Designing a minibinder for a Streptomyces acyl carrier protein

The target is a Streptomyces acyl carrier protein: MTATYEDVYRLIQGTLTDTFQVPAQDVRPDAAISTLELDSLAVAELTVMLSEQLGVAVIEGAVTAETTLAEFAQQIESAATGQDSAGHLENR

The starting binder, our first template, is: SSIEEEIERVKRIVIRYKKMNPNVSKDRIEEFLEEAVDQIAEKFGVEDVEELREIFEDILEEVFNQ

Predicted starting complex, target first:
């Protein structure tokens, strides 16, 4: 299965609004996670939920208070693609 | 939800986190649990924070089999 960035971003967006009740207007690609009023426990739970849904390892230390939702989605998409691409033509 | 339900939720998150990231350090999980203690203590007005901290220390040891 090959998840695109947009698939990952939509999953993040839905999880934030449905599970963590973040207002939809605050869920924007350039929003830093810290602006969403989530504490570290909520961020950890979010990360675990996304990892479980996508079947990827949790990226430790990749999520900081300054990480934007777009950056978060890119990191998850790269992890999912890397696990799916064994010996395939990569960006290098 | 009750304080006991919240403690159980934290334990499940830690177990799932370690399962999905087997290389996570014990110190990293301990940092999360310390923040969880502060958050729960504030939310429920816990007077004996050391009792709550002891509960989470037991969870940490259980998860890491120390």
């Amino acid at each position: 299965m090959t998840a695109t960035y947009e698939d990952v971003y939509r999953l993040i967006q839905g999880t934030l609004t449905d599970t963590f009740q973040v207002p939809a207007q605050d869920v924007r690609p350039d929003a830093a996670i810290s602006t969403l009023e989530l504490d570290s426990l909520a961020v950890a739970e979010l990360t675990v939920m996304l990892s479980e849904q996508l079947g990827v390892a949790v990226i430790e230390g990749a999520v900081t208070a300054e990480t934007t939702l777009a950056e978060f989605a890119q990191q998850i998409e790269s992890a999912a693609t890397g696990q799916d691409s064994a010996g395939h033509l990569e960006n290098r | 939800s009750s304080i006991e339900e919240e403690i159980e939720r934290v334990k499940r998150i830690v177990i799932r986190y370690k399962k999905m990231n087997p290389n996570v350090s014990k110190d990293r999980i301990e940092e999360f649990l310390e923040e969880a203690v502060d958050q729960i203590a504030e939310k429920f007005g816990v007077e004996d924070v050391e009792e709550l901290r002891e509960i989470f220390e037991d969870i940490l040891e259980e998860v890491f089999n120390q």

All structures and outcomes here are computed predictions, not measurements.

1. Would the binder changes Ser25→Val, Phe32→Trp, Ala36→Lys and Gln39→His help or hurt the interaction? Phe32 rests against target Ala44, Ala36 grazes target Leu41, Gln39 grazes target Asp39 and Leu41, and Ser25 has no lasting contact. They are predicted to hurt, so the template stays. No reliable binding arrangement emerges; larger side chains may crowd the second helix's binding face, but no single change can be blamed.

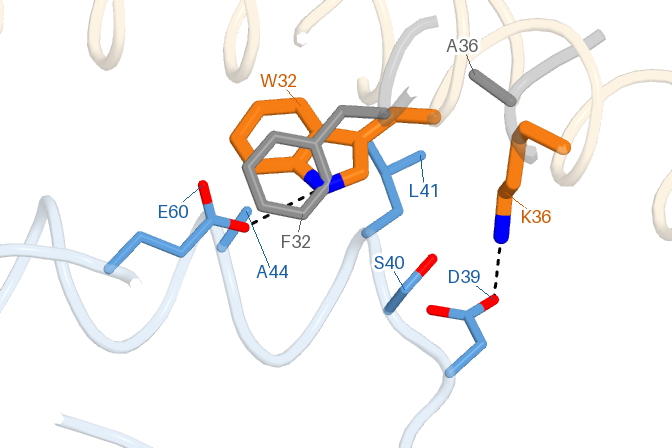
Phe32→Trp and Ala36→Lys near target Leu41 and Ala44, with old side chains gray, new ones orange and target residues blue. Each close-up shows one of several predicted models, with close polar atoms joined by dashes; a bond that most other predictions lack is treated as absent in the text.

2. Would you expect Gln39→Glu alone to help, where the second helix brushes target Asp39 and Leu41? Yes, it is predicted to help, and this becomes the template. Glu39 lies against target Asp39 and Ser40, hydrogen bonding to Ser40 and to the backbone of Ser40 and Leu41. Carboxylates are good acceptors, and these bonds apparently outweigh repulsion from Asp39.

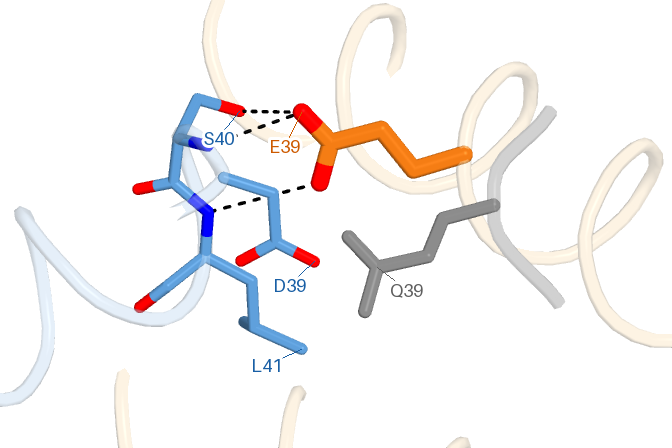
Gln39→Glu beside target Asp39, Ser40 and Leu41.

3. What do Arg9→Lys and Tyr17→Leu, in the first helix, do to the strength of the complex? Arg9 forms a salt bridge with target Glu45; Tyr17 touches target Val48 and Val58 and hydrogen bonds to Glu60. Nothing notable is predicted, and the template stands. Lys9 makes no lasting contact, Leu17 keeps only Val48, and binder Arg28 loses its bridge to Glu60. Binder Asn21 now meets target Ala57, perhaps compensating.

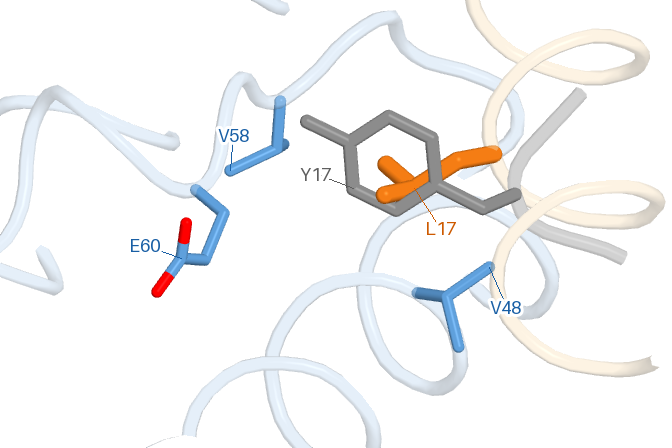
Tyr17→Leu with target Val48, Val58 and Glu60.

4. Is Glu35→Lys, replacing a second-helix residue hydrogen bonded to target Ser40, worth synthesizing for tighter binding? Probably not; predicted binding looks unchanged, so we keep the template. Lys35 only skims Ser40, suggesting that bond is dispensable. Binder Met20 and Asn21 gain contacts with target Gly55 and Ala57, while binder Arg28 loses its salt bridge.

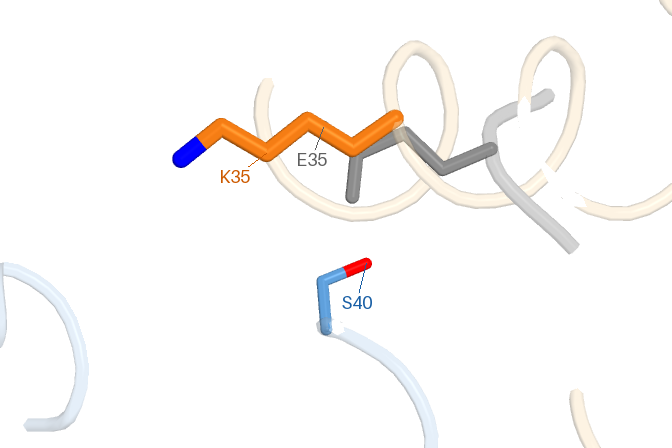
Glu35→Lys beside target Ser40.

5. Does Ile13→Val hurt or help, where the first helix sits against target Leu41 and Glu45? Neither, by prediction, and the template remains. Val13 keeps those neighbors and adds target Ala44, though binder Arg28 loses its bridge and Glu39 its bond to the target's Leu41 backbone. A smaller branched hydrocarbon seems adequate here.

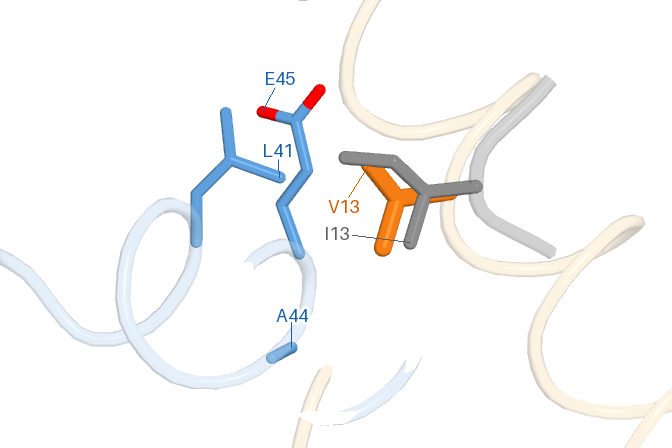
Ile13→Val among target Leu41, Ala44 and Glu45.

6. Would Ile13→Asn, at that same contact with target Leu41 and Glu45, help or hurt? It is predicted to hurt badly, so Ile13 stays. The binder can no longer be placed with confidence. Asparagine is close to valine in size, so the likely problem is burying a polar amide against a nonpolar surface.

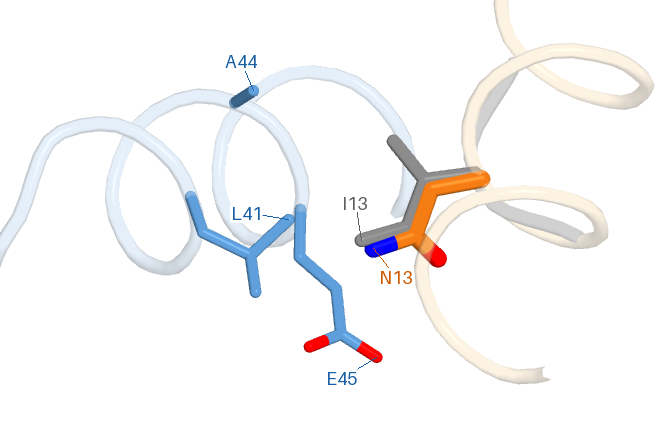
Ile13→Asn, overlaid on the template's pose, with target Leu41, Ala44 and Glu45.

7. Would you expect Arg9→Glu, Val10→Ile, Ile13→Met and Glu39→Ala to help engagement? Arg9 pairs with target Glu45, Val10 and Ile13 lean on target Leu41, and Glu39 bonds to target Ser40 and Leu41. No, they are expected to hinder it severely, and the template holds. The modelled arrangement is too uncertain to read. Plausibly Glu9 repels Glu45 and Ala39 forfeits the hydrogen bonds, but the effects cannot be separated.

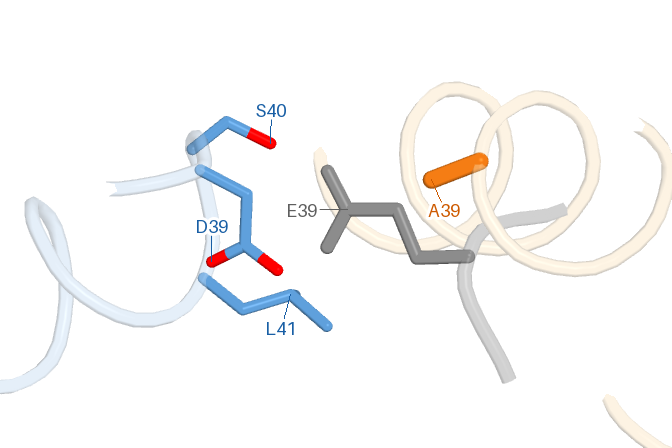
Glu39→Ala near target Asp39, Ser40 and Leu41.

8. What do Arg16→Lys and Glu39→Lys do to the complex? Arg16, in the first helix, touches target Val48 and bridges to Glu52, while Glu39 bonds to target Ser40 and Leu41. They weaken it in the prediction and are dropped. Lys16 keeps arginine's partners, Lys39 trades the hydrogen bonds for a salt bridge with target Asp39, and binder Tyr17 leaves target Val58. Pairing opposite charges may be worth less here than those bonds.

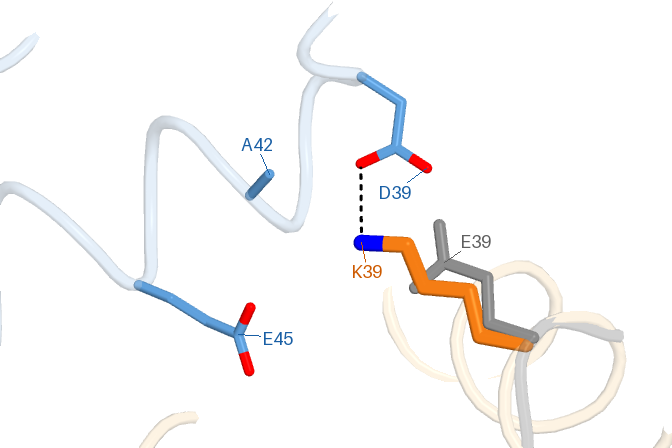
Glu39→Lys, with the old binder overlaid on the new pose, near target Asp39, Ala42 and Glu45.

9. Is a variant with Val10→Ala, Val24→Ile, Glu35→Lys and Val37→Ala worth making for tighter binding? Val10 touches target Leu41, loop residue Val24 grazes target Glu60, Glu35 bonds to target Ser40, and Val37 has no regular target partner. Yes, it is predicted to bind better and becomes the template. Ile24 settles against Glu60, Ala10 and Lys35 merely brush their partners, and Ala37 stays clear. Binder Tyr17 and Phe32 gain target Ala44 and Ser40 respectively, although binder Glu39 loses its bond to Leu41. The longer loop side chain or a subtle reseating could be responsible.

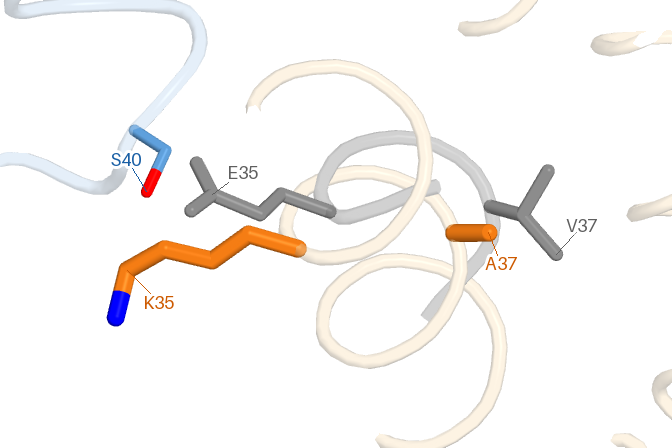
Glu35→Lys and Val37→Ala, shown with target Ser40.

10. Do Tyr17→Ile and Met20→Val, late in the first helix, hurt or help? Tyr17 now contacts target Ala44, Thr47 and Val58, and Met20 contacts target Ser51, Glu52 and Val58. They help predicted binding, and both are carried forward. Ile17 meets target Val48 and Ile59, Val20 meets target Val48, Ser51 and Glu52, and binder Ala10 closes on target Leu41. Compact branched side chains may fit better around the nonpolar Val48.

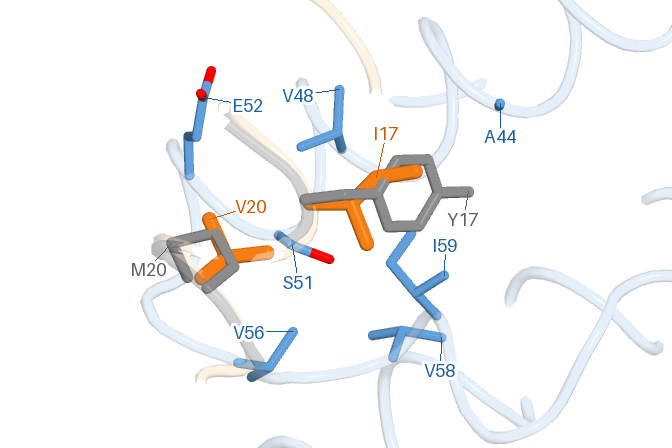
Tyr17→Ile and Met20→Val near target Val48, Ser51, Glu52 and Ile59.

11. Would Glu6→Val and Arg16→Tyr help or hurt? Glu6, early in the first helix, touches target Leu41 near the like-charged Asp39; Arg16 lies across target Val48 and bridges to Glu45 and Glu52. They hurt greatly in the prediction, and the template stays. Val6 scarcely reaches Leu41, Tyr16 keeps Val48 with just a hydrogen bond to Glu52, and binder Ile17 and Val20 slip off Val48. Losing the positive charge between the glutamates probably outweighs any relief of repulsion.

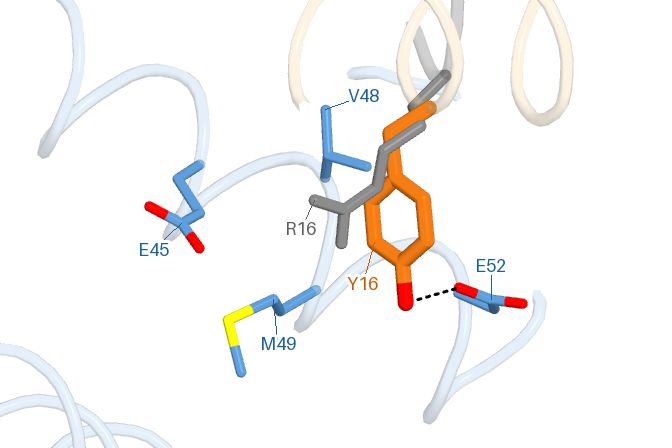
Arg16→Tyr among target Glu45, Val48, Met49 and Glu52.

12. Would you expect Ile17→Tyr and Val20→Asn to help engagement? Ile17 touches target Val48 and Ile59, and Val20 touches target Val48, Ser51 and Glu52. No, they are predicted to hinder it, and neither is kept. Tyr17 contacts only target Ala44, and Asn20 sits loosely on the surface, so lost nonpolar contact around Val48 is a likely cause.

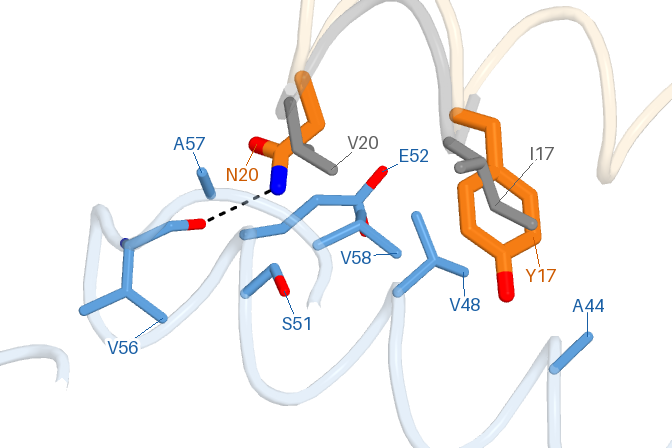
Ile17→Tyr and Val20→Asn near target Ala44, Val48, Ser51 and Glu52.

13. What does Ile17→Tyr with Val20→Ile do to the complex, replacing the same neighbors of target Val48? It weakens the modelled complex, so the template stands. Tyr17 meets target Ala44 and Val48, and Ile20 meets target Val48 and Glu52, but target Ile59 and Ser51 are lost. With position 20 still nonpolar, suspicion falls on the tyrosine shared with the previous step, though neither step isolates it.

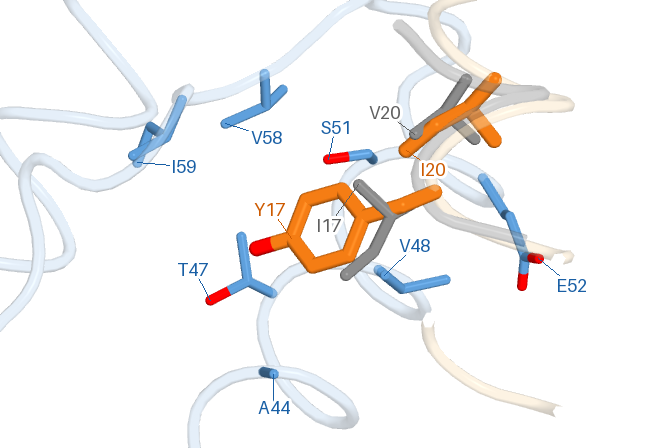
Ile17→Tyr and Val20→Ile near target Ala44, Val48, Glu52 and Ile59.

14. Is Arg12→Ser with Arg28→Phe worth synthesizing? Arg12 makes no consistent target contact, and Arg28, in the second helix, now only skims target Ile59, Glu60 and Gly61. Yes, tighter binding is predicted, and this becomes the template. Ser12 stays off the target, while Phe28 lies against Glu60. Binder Ile17 and Val20 reach target Val58, and binder Asn21 bonds to its backbone, although Val20 leaves target Val48 and Ser51. The ring may help seat the binder along this target loop, but Ser12 could contribute indirectly.

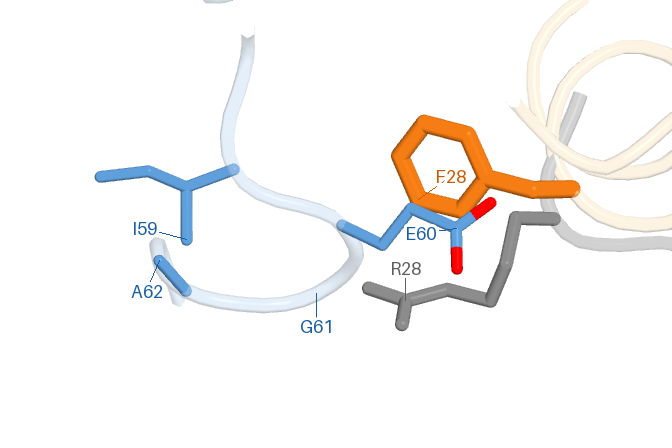
Arg28→Phe beside target Ile59, Glu60, Gly61 and Ala62.

15. Do Asn21→Gln and Phe32→Tyr hurt or help? Loop residue Asn21 touches target Ala57 and bonds to the Val58 backbone; Phe32 covers target Ser40, Leu41 and Ala44. They hurt predicted binding and are set aside. Gln21 preserves the loop contacts, but Tyr32 retains only Ala44, and binder Ile17 loses Val58. The added hydroxyl may push the ring out of a snug site.

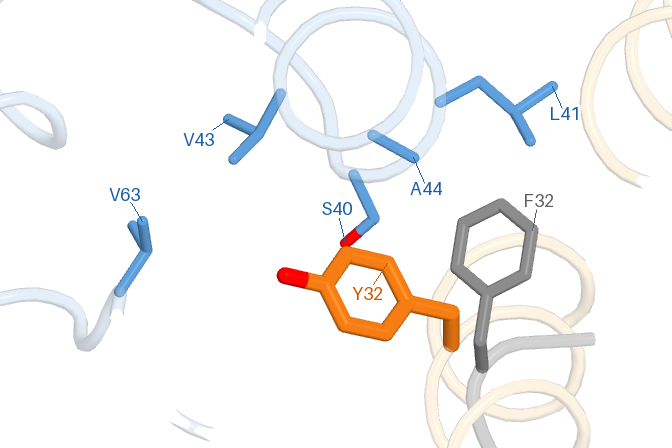
Phe32→Tyr near target Ser40, Leu41 and Ala44.

16. Would Ile13→Phe and Ile24→Leu help or hurt? Ile13 nestles among target Leu41, Ala44 and Glu45, and Ile24 touches target Glu60. They are predicted to hurt sharply, so both isoleucines stay. Leu24 keeps its partner, whereas Phe13 exchanges Glu45 for target Val48. Binder Arg16 loses its Glu45 bridge and binder Ala36 loses Leu41, suggesting that the bulky ring wedges the surfaces apart.

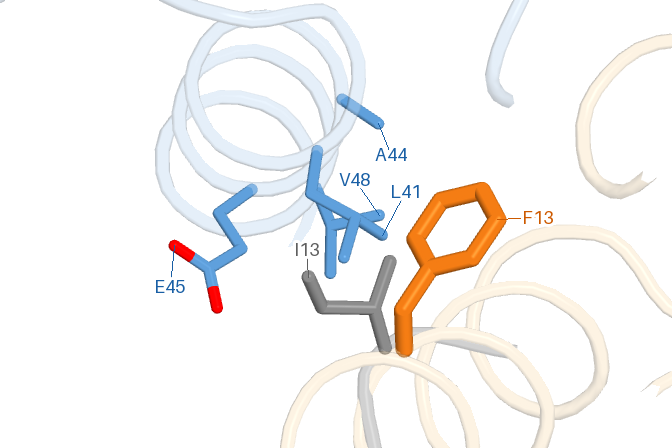
Ile13→Phe among target Leu41, Ala44, Glu45 and Val48.

17. Would you expect Arg16→Leu and Phe28→Arg to help engagement? Arg16 bridges target Glu45 and Glu52 across Val48, and Phe28 rests on target Glu60. No, predicted engagement is far poorer, and the template remains. Leu16 keeps Val48 but cannot form salt bridges; Arg28 still touches Glu60, but binder Ser25 loses a backbone hydrogen bond to that residue. As in step 11, the missing charge at 16 is a likely cause, though it is not tested alone.

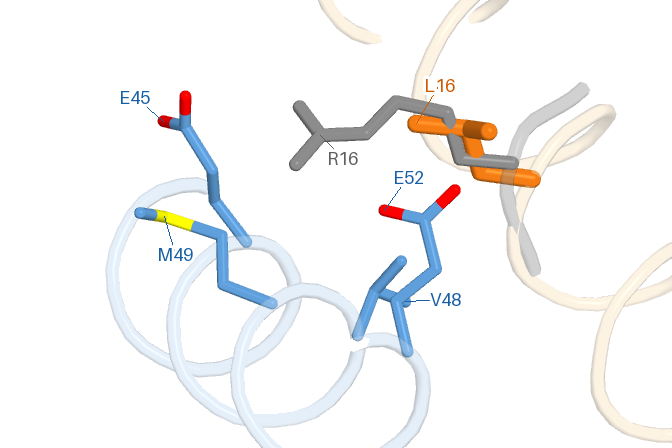
Arg16→Leu among target Glu45, Val48, Met49 and Glu52.

18. What does Ile13→Pro, facing target Leu41, Ala44 and Glu45, do to the complex? It greatly weakens the predicted complex and is discarded. Pro13 reaches only Ala44, binder Arg9 switches its bridge from Glu45 to target Asp39, and binder Phe32 loses target Ser40. Proline lacks the backbone hydrogen bond donor a helix needs, so it probably distorts the helix while also covering less surface.

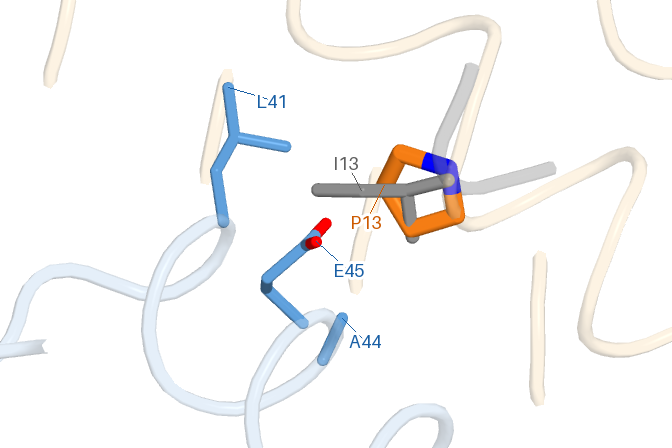
Ile13→Pro with target Leu41, Ala44 and Glu45.

19. Is a variant with Ala10→Val, Val20→Ser, Phe32→Leu and Glu39→Lys worth making? Ala10 touches target Leu41, Val20 touches target Glu52 and Val58, Phe32 covers target Ser40, Leu41 and Ala44, and Glu39 bonds to Ser40. No, it is predicted to bind far worse, and the template stays. Val10 keeps Leu41, but Ser20 makes only glancing contacts, Leu32 holds just Ala44, and Lys39 hardly reaches target Asp39. Several losses probably add up.

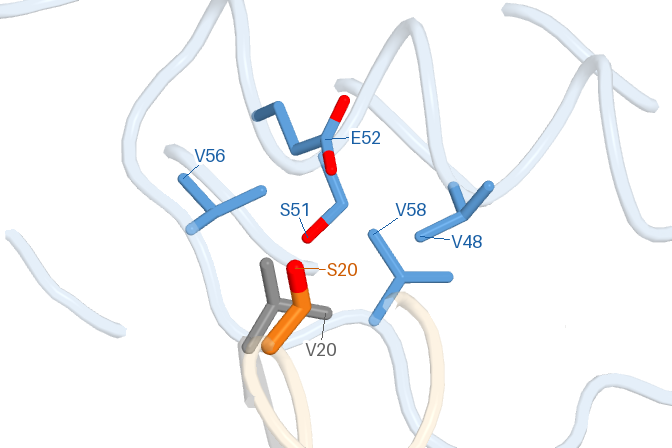
Val20→Ser near target Val48, Ser51, Glu52 and Val58.

The best design is the template from step 14, with a confidently modelled interface and far better predicted binding than the start: SSIEEEIERAKSIVIRIKKVNPNISKDFIEEFLEKAADEIAEKFGVEDVEELREIFEDILEEVFNQ

It carries Val10→Ala, Arg12→Ser, Tyr17→Ile, Met20→Val, Val24→Ile, Arg28→Phe, Glu35→Lys, Val37→Ala and Gln39→Glu.

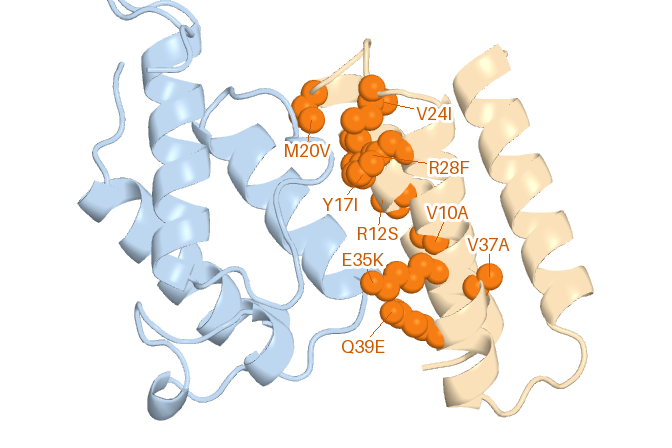
The final complex, with the target pale blue, the binder pale orange and side chains that differ from the start as orange spheres.

So what does this target want? Along its Leu41, Ala44, Val48 and Val58, the predictions favor closely fitted nonpolar side chains: isoleucine or valine at binder position 13, isoleucine at 17 together with valine at 20, and phenylalanine at 32. They favor a positive charge at 16, where arginine spans target Glu45 and Glu52, and glutamate at 39 to hydrogen bond with target Ser40, despite the neighboring acid. In the favored design, binder Asn21, Ile24, Ser25 and Phe28 also hold the target loop from Ala57 to Glu60.

The predictions argue most directly against asparagine or proline at 13. From combined changes, and so less certainly, they also disfavor aromatic rings at 13 or 17, an uncharged residue at 16, small polar residues at 20, replacing Phe32, and giving up Glu39, even for a salt bridge.